Mutations in a nanobody designed against a dynein light chain

The starting design was a 125-residue nanobody (VHH), modelled against a largely helical, acidic face of a dynein light chain from Sphaeropleales. All structures and binding effects described here were predicted by computation, and none was measured.

Target sequence: MASGVELRKAVIKNADMSEEMQADAVDCATQALEKYNIEKDIAAYIKKEFDKKYNPTWHCIVGRNFGSYVTHETKHFIYFYLGQVAILLFKSG

Starting nanobody sequence: QVQLVESGGGLVQTGGSLRLSCAASGRTFILTRMGWFRQAPGKEREFVSSISGFDGRTFYANSVKGRFTISRDNAKNTVYLQMNSLKAEDTAVYYCAAQDLYSYSGLGPEDFPYWGQGTQVTVSS

Predicted structure:
Amino acid sequence: MASGVELRKAVIKNADMSEEMQADAVDCATQALEKYNIEKDIAAYIKKEFDKKYNPTWHCIVGRNFGSYVTHETKHFIYFYLGQVAILLFKSG
Amino acid sequence: QVQLVESGGGLVQTGGSLRLSCAASGRTFILTRMGWFRQAPGKEREFVSSISGFDGRTFYANSVKGRFTISRDNAKNTVYLQMNSLKAEDTAVYYCAAQDLYSYSGLGPEDFPYWGQGTQVTVSS
Repeated sequence: MASGVELRKAVIKNADMSEEMQADAVDCATQALEKYNIEKDIAAYIKKEFDKKYNPTWHCIVGRNFGSYVTHETKHFIYFYLGQVAILLFKSG
Repeated sequence: QVQLVESGGGLVQTGGSLRLSCAASGRTFILTRMGWFRQAPGKEREFVSSISGFDGRTFYANSVKGRFTISRDNAKNTVYLQMNSLKAEDTAVYYCAAQDLYSYSGLGPEDFPYWGQGTQVTVSS
């Protein structure tokens, strides 16, 4: 493993999403964090991958400290931490 | 509540090929990554290869790159390891392993909560 790669564990804070899709979100975010260091690039990766697998239109926010208020499609919302990074992923639109 | 069962091990000559299979059953929908580890006599269990359940992204240990190919049949919850150009150093017990959405993201054996019982691969001259 490359130096500086930190072991990360997902902590699901709020989810309206099937467990299978939640597993995909965690897997996808883990890969994004292994590949990118900049939050906007991480978010872009996750959003694009979910658009591919689960159809548009997904939105993703990655950061450490943010407020949010969104409208999402039923069963298409997850908010979780992966390590120290918060990830909001939902489908709307 | 996830069970992993390996098959396909055996005796093969140097330069030969084998295909290992790992069938997952139980609560497979929570799994994130599946992969293979191996353990030669007197050595620690080492990472061989993994594949993502989400997009099929693969990783390989340097010692097997170009010779081994991991693949997945999502419909069968089965992961395969195609091993080509086998060498004596590939002799080991091969274990299927899996992570779930609650697992740490590392590729060490401590980061995989689910294990099969192993299948022996022996490469002879």

Residues are numbered sequentially along each chain, without an antibody numbering scheme. The nanobody's CDR1 lay along a target helix from Glu19 to Glu34, with salt bridges at both ends. In CDR2, Ser52 hydrogen-bonded to the target's Asp27 and Gln31, while Phe54 sat between that helix and a second one. CDR3 touched the first helix and the target's loop from Leu7 to Lys9. Each round mutated the best design so far, called the template, and was compared with it.

Round 1. Mutating serine 105 to threonine in CDR3 was predicted to stabilize the complex. Serine had hydrogen-bonded to the backbone of the target's Arg8 through both its main chain and its hydroxyl. Threonine kept these bonds and also packed against the target's Arg8 and Thr30, so its extra methyl group probably filled spare room at little cost. This design became the template.

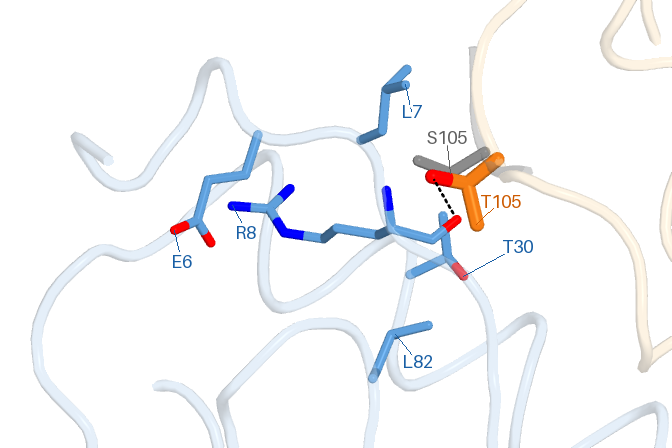
Serine 105 to threonine near the target's Arg8 and Thr30, with the old side chain in gray, the new one in orange and target residues in blue. Dashes in these pictures mark polar contacts in a single prediction; only those that persist from model to model count as bonds in the text.

Round 2. Phenylalanine 54 to isoleucine, in CDR2, was predicted to destabilize the complex severely. The ring had rested against the target's Asp24, Asp27, Cys28, Glu49, Phe50 and Lys53, while its backbone hydrogen-bonded to Asp27 and Lys53. The variant could not be placed reliably on the target. A shorter, branched side chain presumably could not bridge the two helices as the flat ring had.

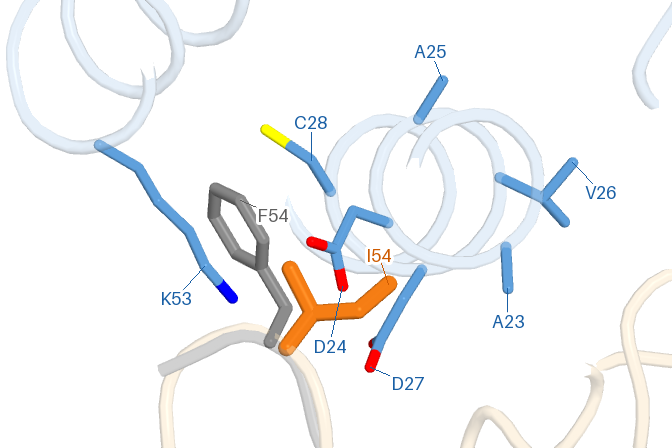
Phenylalanine 54 to isoleucine, laid onto the earlier design's pose, with the target's Asp24, Asp27, Cys28 and Lys53.

Round 3. With phenylalanine 54 changed to valine, the complex was predicted to be far less stable, and its binding geometry was uncertain. Valine is smaller still than isoleucine and would leave more of the space beside the target's Cys28 and Phe50 empty. Hydrophobicity alone appeared insufficient here.

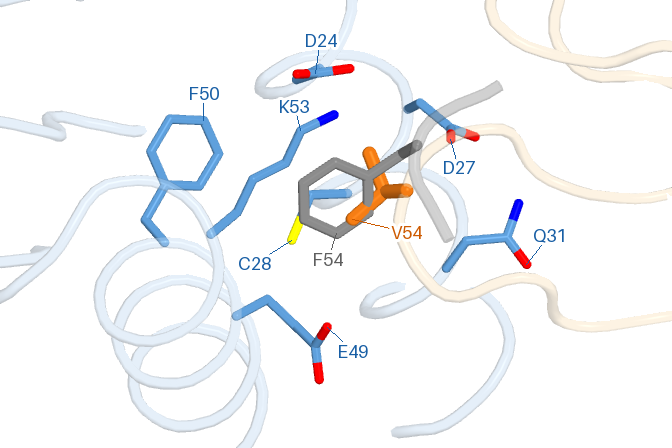
Phenylalanine 54 to valine beside the target's Asp27, Cys28, Phe50 and Lys53.

Round 4. Arginine 27 to tyrosine in CDR1, combined with phenylalanine 54 to arginine, was predicted to be strongly destabilizing. No dependable model of the complex emerged. The first mutation removed the charge that had paired with the target's Glu19, and the second put a flexible cation in the ring's partly nonpolar seat. The earlier rounds made position 54 a likely contributor, but the two effects were not separated.

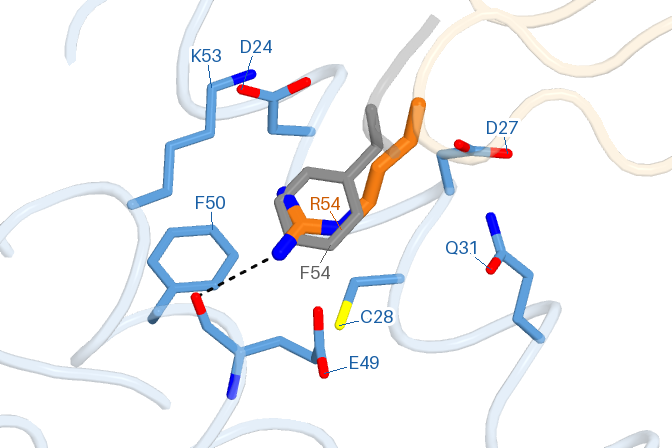
Phenylalanine 54 to arginine with the target's Asp24, Asp27, Glu49 and Phe50.

Round 5. Changing arginine 57 to glutamate in CDR2 brought a large predicted destabilization. Arginine had packed against the target's Gln31, whereas the variant had no well-defined position on the target. The loss of that contact alone hardly explained so large an effect, and added negative charge may have been repelled by this acidic face.

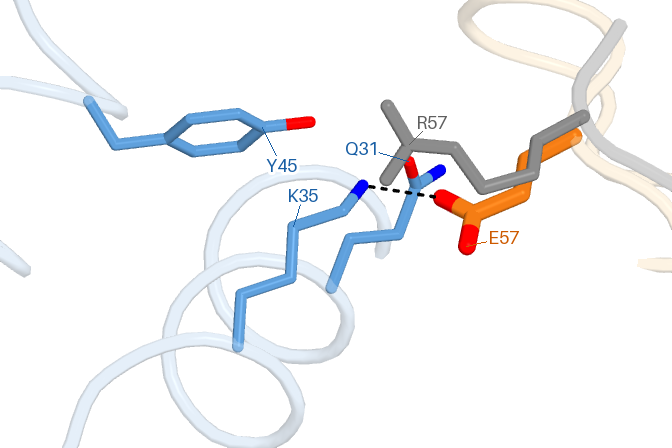
Arginine 57 to glutamate near the target's Gln31, Lys35 and Tyr45.

Round 6. Together, phenylalanine 29 to serine in CDR1 and arginine 57 to lysine were predicted to stabilize the complex. Phenylalanine had lain against the target's Glu19 and Glu20; serine still touched Glu20 and now hydrogen-bonded to Glu19. A hydroxyl plausibly suited these carboxylates better than a nonpolar ring. Lysine preserved both the positive charge and the packing on the target's Gln31. Neither mutation could be credited alone, and both entered the template.

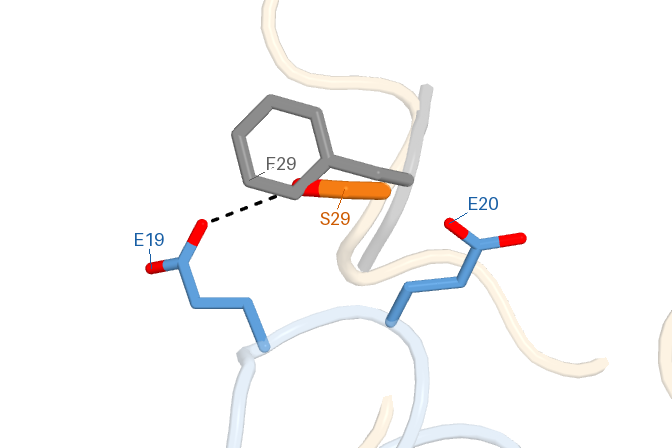
Phenylalanine 29 to serine beside the target's Glu19 and Glu20.

Round 7. Glycine 53 to alanine, in CDR2, was predicted to destabilize the complex. Glycine had made a backbone hydrogen bond to the target's Asp27, but alanine only grazed Asp24, Asp27 and Lys53. The nanobody's Phe54 also lost its backbone bond to Asp27, although Arg33 gained a salt bridge to that residue. Even a methyl group seemed enough to disturb the seating of the loop, and glycine was retained.

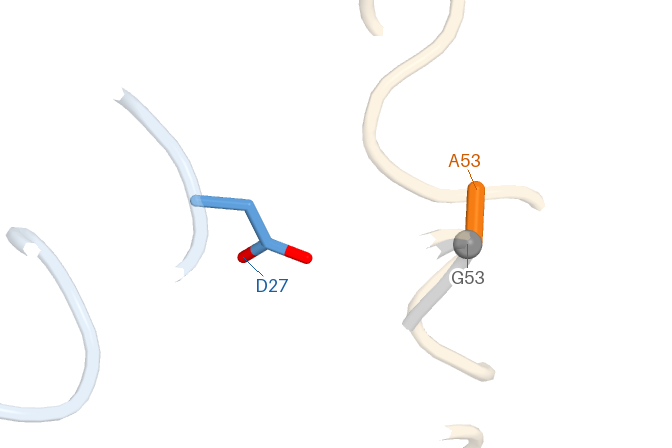
Glycine 53 to alanine next to the target's Asp27.

Round 8. Isoleucine 30 to leucine in CDR1, with tyrosine 104 to phenylalanine in CDR3, left the predicted stability essentially unchanged. Leucine packed on the target's Glu19 as isoleucine had, and phenylalanine kept tyrosine's contacts with Leu7 and Lys9. The nanobody's Arg27 and Ser29 gained packing on Glu19 without evident benefit. The tyrosine hydroxyl appeared dispensable, but neither mutation was carried forward.

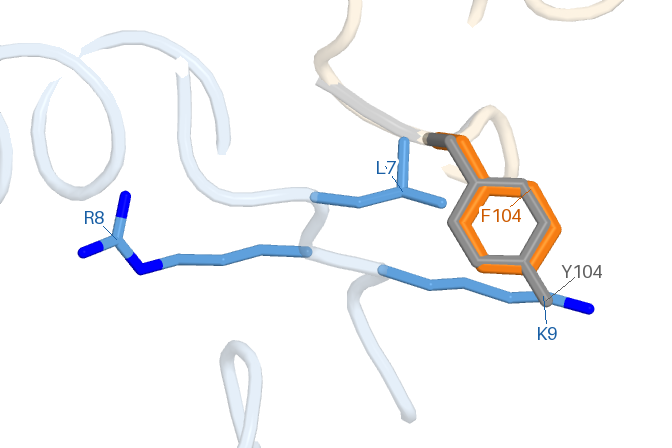
Tyrosine 104 to phenylalanine against the target's Leu7, Arg8 and Lys9.

Round 9. Aspartate 55 to serine, in CDR2, was predicted neither to stabilize nor to destabilize the complex appreciably. Aspartate had hydrogen-bonded to the target's Gln31 while sitting close to the like-charged Glu49. Serine removed that repulsion but only brushed Asp27 and Gln31, and the nanobody's Phe54 lost its backbone bond to the target's Lys53. Gains and losses may have cancelled, and the template kept aspartate.

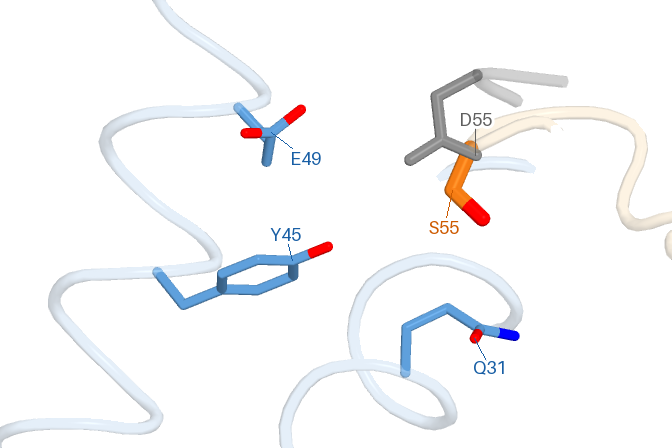
Aspartate 55 to serine near the target's Gln31, Tyr45 and Glu49.

Round 10. Arginine 33 to lysine in CDR1 and tyrosine 104 to glutamate were jointly predicted to destabilize the complex greatly. Arginine had formed a salt bridge with the target's Glu34, and tyrosine had packed on Leu7 and Lys9. The variant's placement was too uncertain to assign contacts. Lysine has less reach than arginine and glutamate lacks a ring's packing surface, so either could have been responsible.

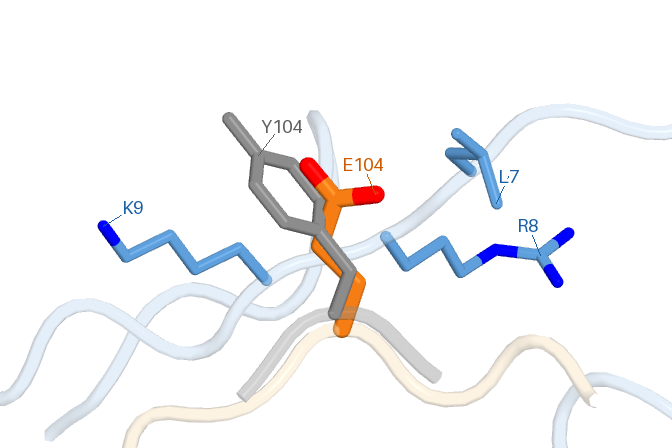
Tyrosine 104 to glutamate, laid onto the earlier design's pose, with the target's Leu7, Arg8 and Lys9.

Round 11. A large destabilization was also predicted for arginine 33 to tyrosine. The salt bridge to the target's Glu34 gave way to faint contact with Asp27 and Gln31, and the nanobody's Gly53 lost its backbone bond to Asp27. The nanobody's Lys57 now paired with Glu34, and its Phe59 and Leu107 touched the target's Met1, but these contacts did not compensate. A long, positive side chain seemed to suit this acidic stretch much better.

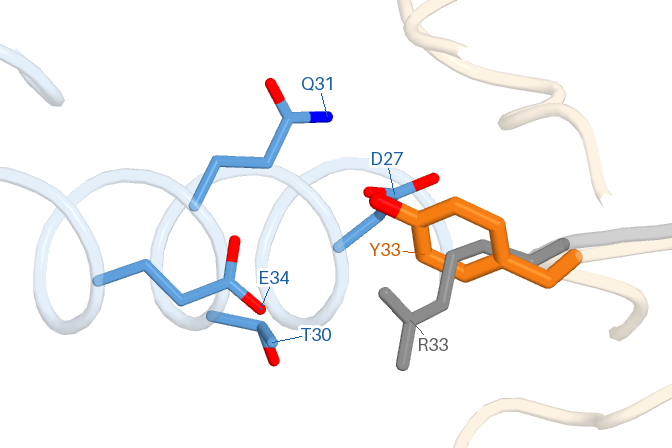
Arginine 33 to tyrosine with the target's Asp27, Thr30, Gln31 and Glu34.

Round 12. Leucine 101 to isoleucine, in CDR3, lowered the predicted stability of the complex. In the template, leucine covered a nonpolar patch formed by the target's Ile12, Ala23 and Val26, of which isoleucine reached only Ala23. The two residues are the same size, so branching nearer the backbone probably cost the necessary reach. Leucine was retained.

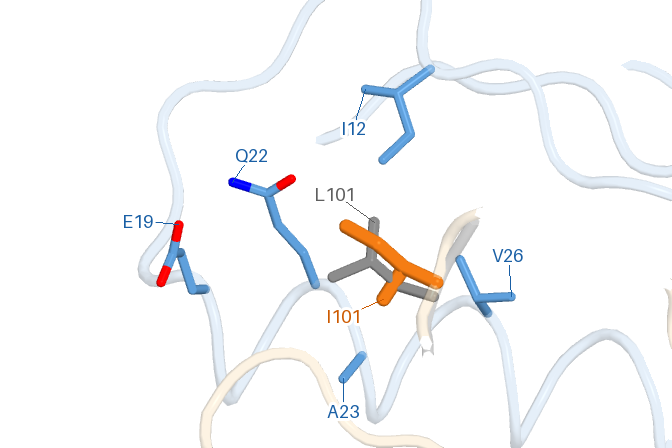
Leucine 101 to isoleucine near the target's Ile12, Ala23 and Val26.

Round 13. Leucine 107 to phenylalanine, also in CDR3, was predicted to stabilize the complex. Neither side chain made lasting contact with the target. Elsewhere, the nanobody's Arg33 gained a salt bridge to the target's Asp27, while Gly53 lost its backbone bond to that residue. The contacts did not clearly explain the gain, which may have been an indirect effect on loop shape. Phe107 joined the template.

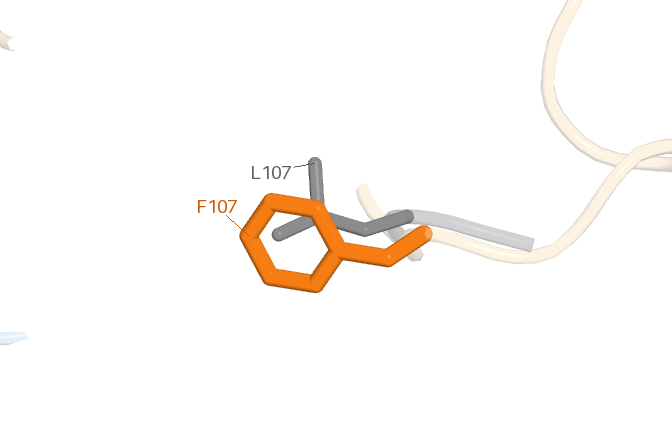
Leucine 107 to phenylalanine, with no target residue close enough to be drawn.

Round 14. On the new template, phenylalanine 54 to isoleucine was again predicted to be severely destabilizing. The ring had still spanned both target helices, with a backbone bond to Lys53, and without it no trustworthy arrangement of the complex was found. The mutations accumulated since round 2 had apparently not relieved the dependence on this residue.

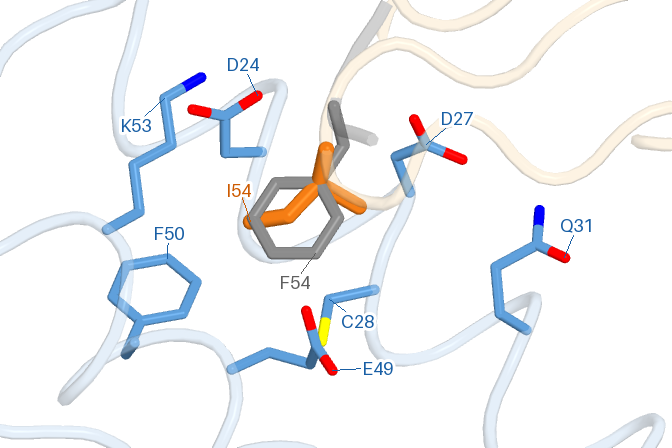
Phenylalanine 54 to isoleucine among the target's Asp24, Asp27, Cys28, Phe50 and Lys53.

Round 15. Replacing glycine 53 with arginine was predicted to destabilize the complex. Glycine had by now only skimmed the target, whereas arginine formed a salt bridge with Asp24 and a hydrogen bond to the backbone of Glu20. However, the nanobody's Phe54 lost its bond to the target's Lys53, and Leu101 traded contact with Ile12 for Gln22. The nanobody's Asp55 also left the vicinity of Glu49. The new charge pairing seemed not to repay the shift in fit, and glycine stayed.

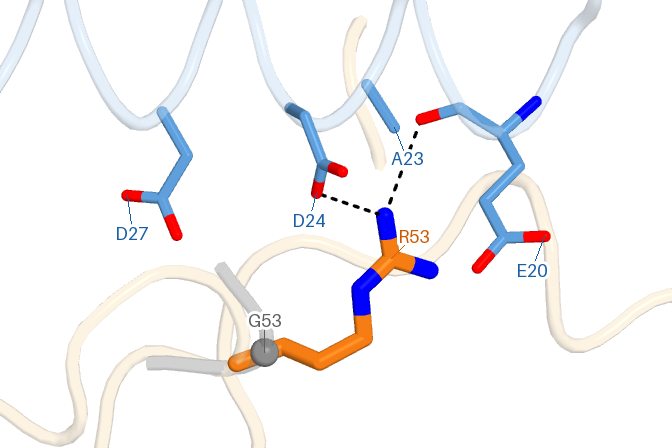
Glycine 53 to arginine near the target's Glu20, Ala23, Asp24 and Asp27.

Round 16. Glycine 53 to arginine together with phenylalanine 54 to isoleucine was predicted to destabilize the complex heavily. Arginine paired with the target's Glu20 and Asp24 but approached the like-charged Lys53. Isoleucine packed on Asp24, Asp27, Cys28 and Phe50, without the ring's contacts to Glu49 and Lys53. The nanobody's Arg33 and Ser52 lost their bonds to Asp27, and new hydrogen bonds from Asp55 and Thr105 did not make up the deficit. Since arginine alone had been less damaging, loss of the ring probably added to the cost.

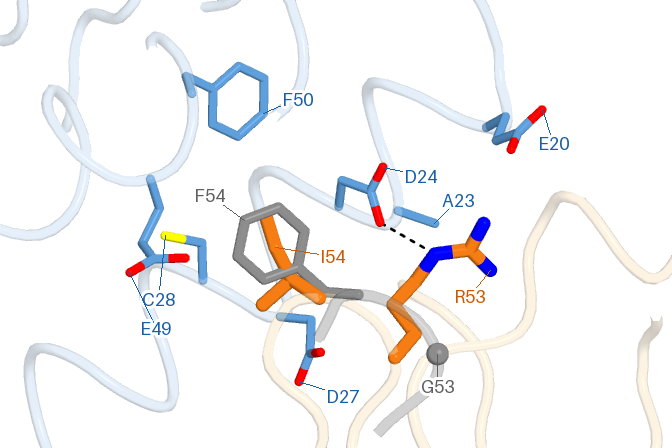
Glycine 53 to arginine and phenylalanine 54 to isoleucine with the target's Glu20, Asp24, Asp27, Cys28 and Phe50.

Round 17. When glycine 53 to arginine was paired with phenylalanine 59 to leucine in CDR2, the complex was predicted to be less stable. Arginine formed a salt bridge with the target's Glu20, and leucine gave up phenylalanine's marginal contact with Glu34. The nanobody's Arg33 lost its bridges to Asp27 and Glu34, and Phe54 no longer packed on the target's Phe50. The result resembled that of arginine alone, so leucine offered no evident rescue.

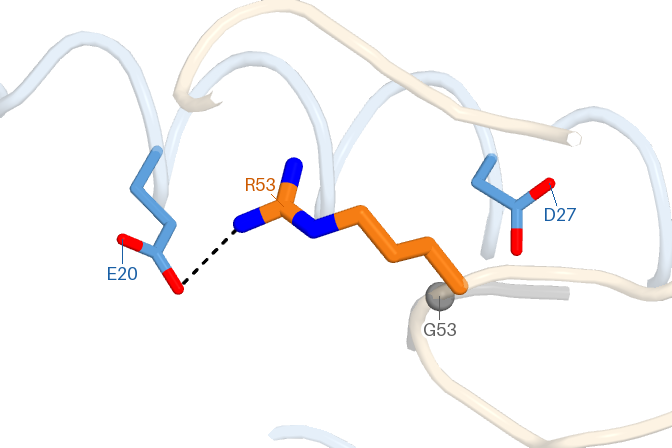
Glycine 53 to arginine beside the target's Glu20 and Asp27.

Round 18. Threonine 32 to arginine in CDR1, with glycine 53 to tyrosine, caused a large predicted destabilization. Threonine had packed on the target's Ala23 and Asp27; arginine instead lay against Val26 and Asp27 and formed a salt bridge with the latter. Tyrosine made only slight contact with Asp27 and Lys53. The nanobody's Arg33 lost its bridge to Glu34, Ser29 left Glu20, and Asp55 approached the like-charged Asp27. The added bulk may have displaced both loops, though neither mutation could be singled out.

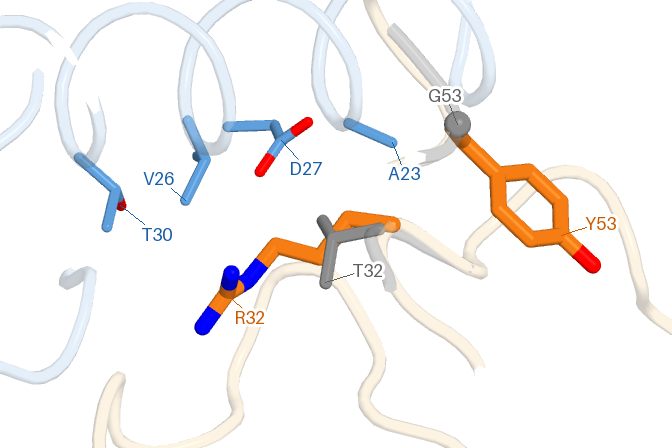
Threonine 32 to arginine and glycine 53 to tyrosine with the target's Ala23, Val26, Asp27 and Thr30.

The best design was the template from round 13, carrying phenylalanine 29 to serine, arginine 57 to lysine, serine 105 to threonine and leucine 107 to phenylalanine. It was predicted to form a far more stable complex than the starting design, with a confidently modelled interface.

Final nanobody sequence: QVQLVESGGGLVQTGGSLRLSCAASGRTSILTRMGWFRQAPGKEREFVSSISGFDGKTFYANSVKGRFTISRDNAKNTVYLQMNSLKAEDTAVYYCAAQDLYSYTGFGPEDFPYWGQGTQVTVSS

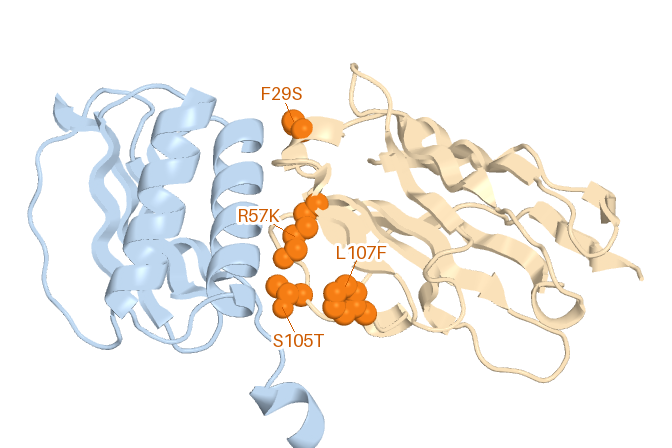
The whole final complex, with the target in pale blue, the nanobody in pale orange and the side chains that differ from the start as orange spheres.

Overall, the predictions favored a nanobody anchored by Phe54 between the two target helices, Arg33 against the target's Asp27 and Glu34, and Leu101 on the target's nonpolar Ile12, Ala23 and Val26. Around these, they favored glycine at position 53, threonine at 105, and serine at 29 together with lysine at 57. Phenylalanine was preferred at 107 despite lying away from the target. Position 104 accepted either aromatic ring tested, position 30 leucine or isoleucine, and position 55 serine or aspartate. The predictions argued against replacing the ring at 54, uncharged tyrosine at 33, isoleucine at 101, negative charge at 57 and every side chain tried at 53. New salt bridges to this acidic face brought no predicted benefit when they came at the expense of the existing fit.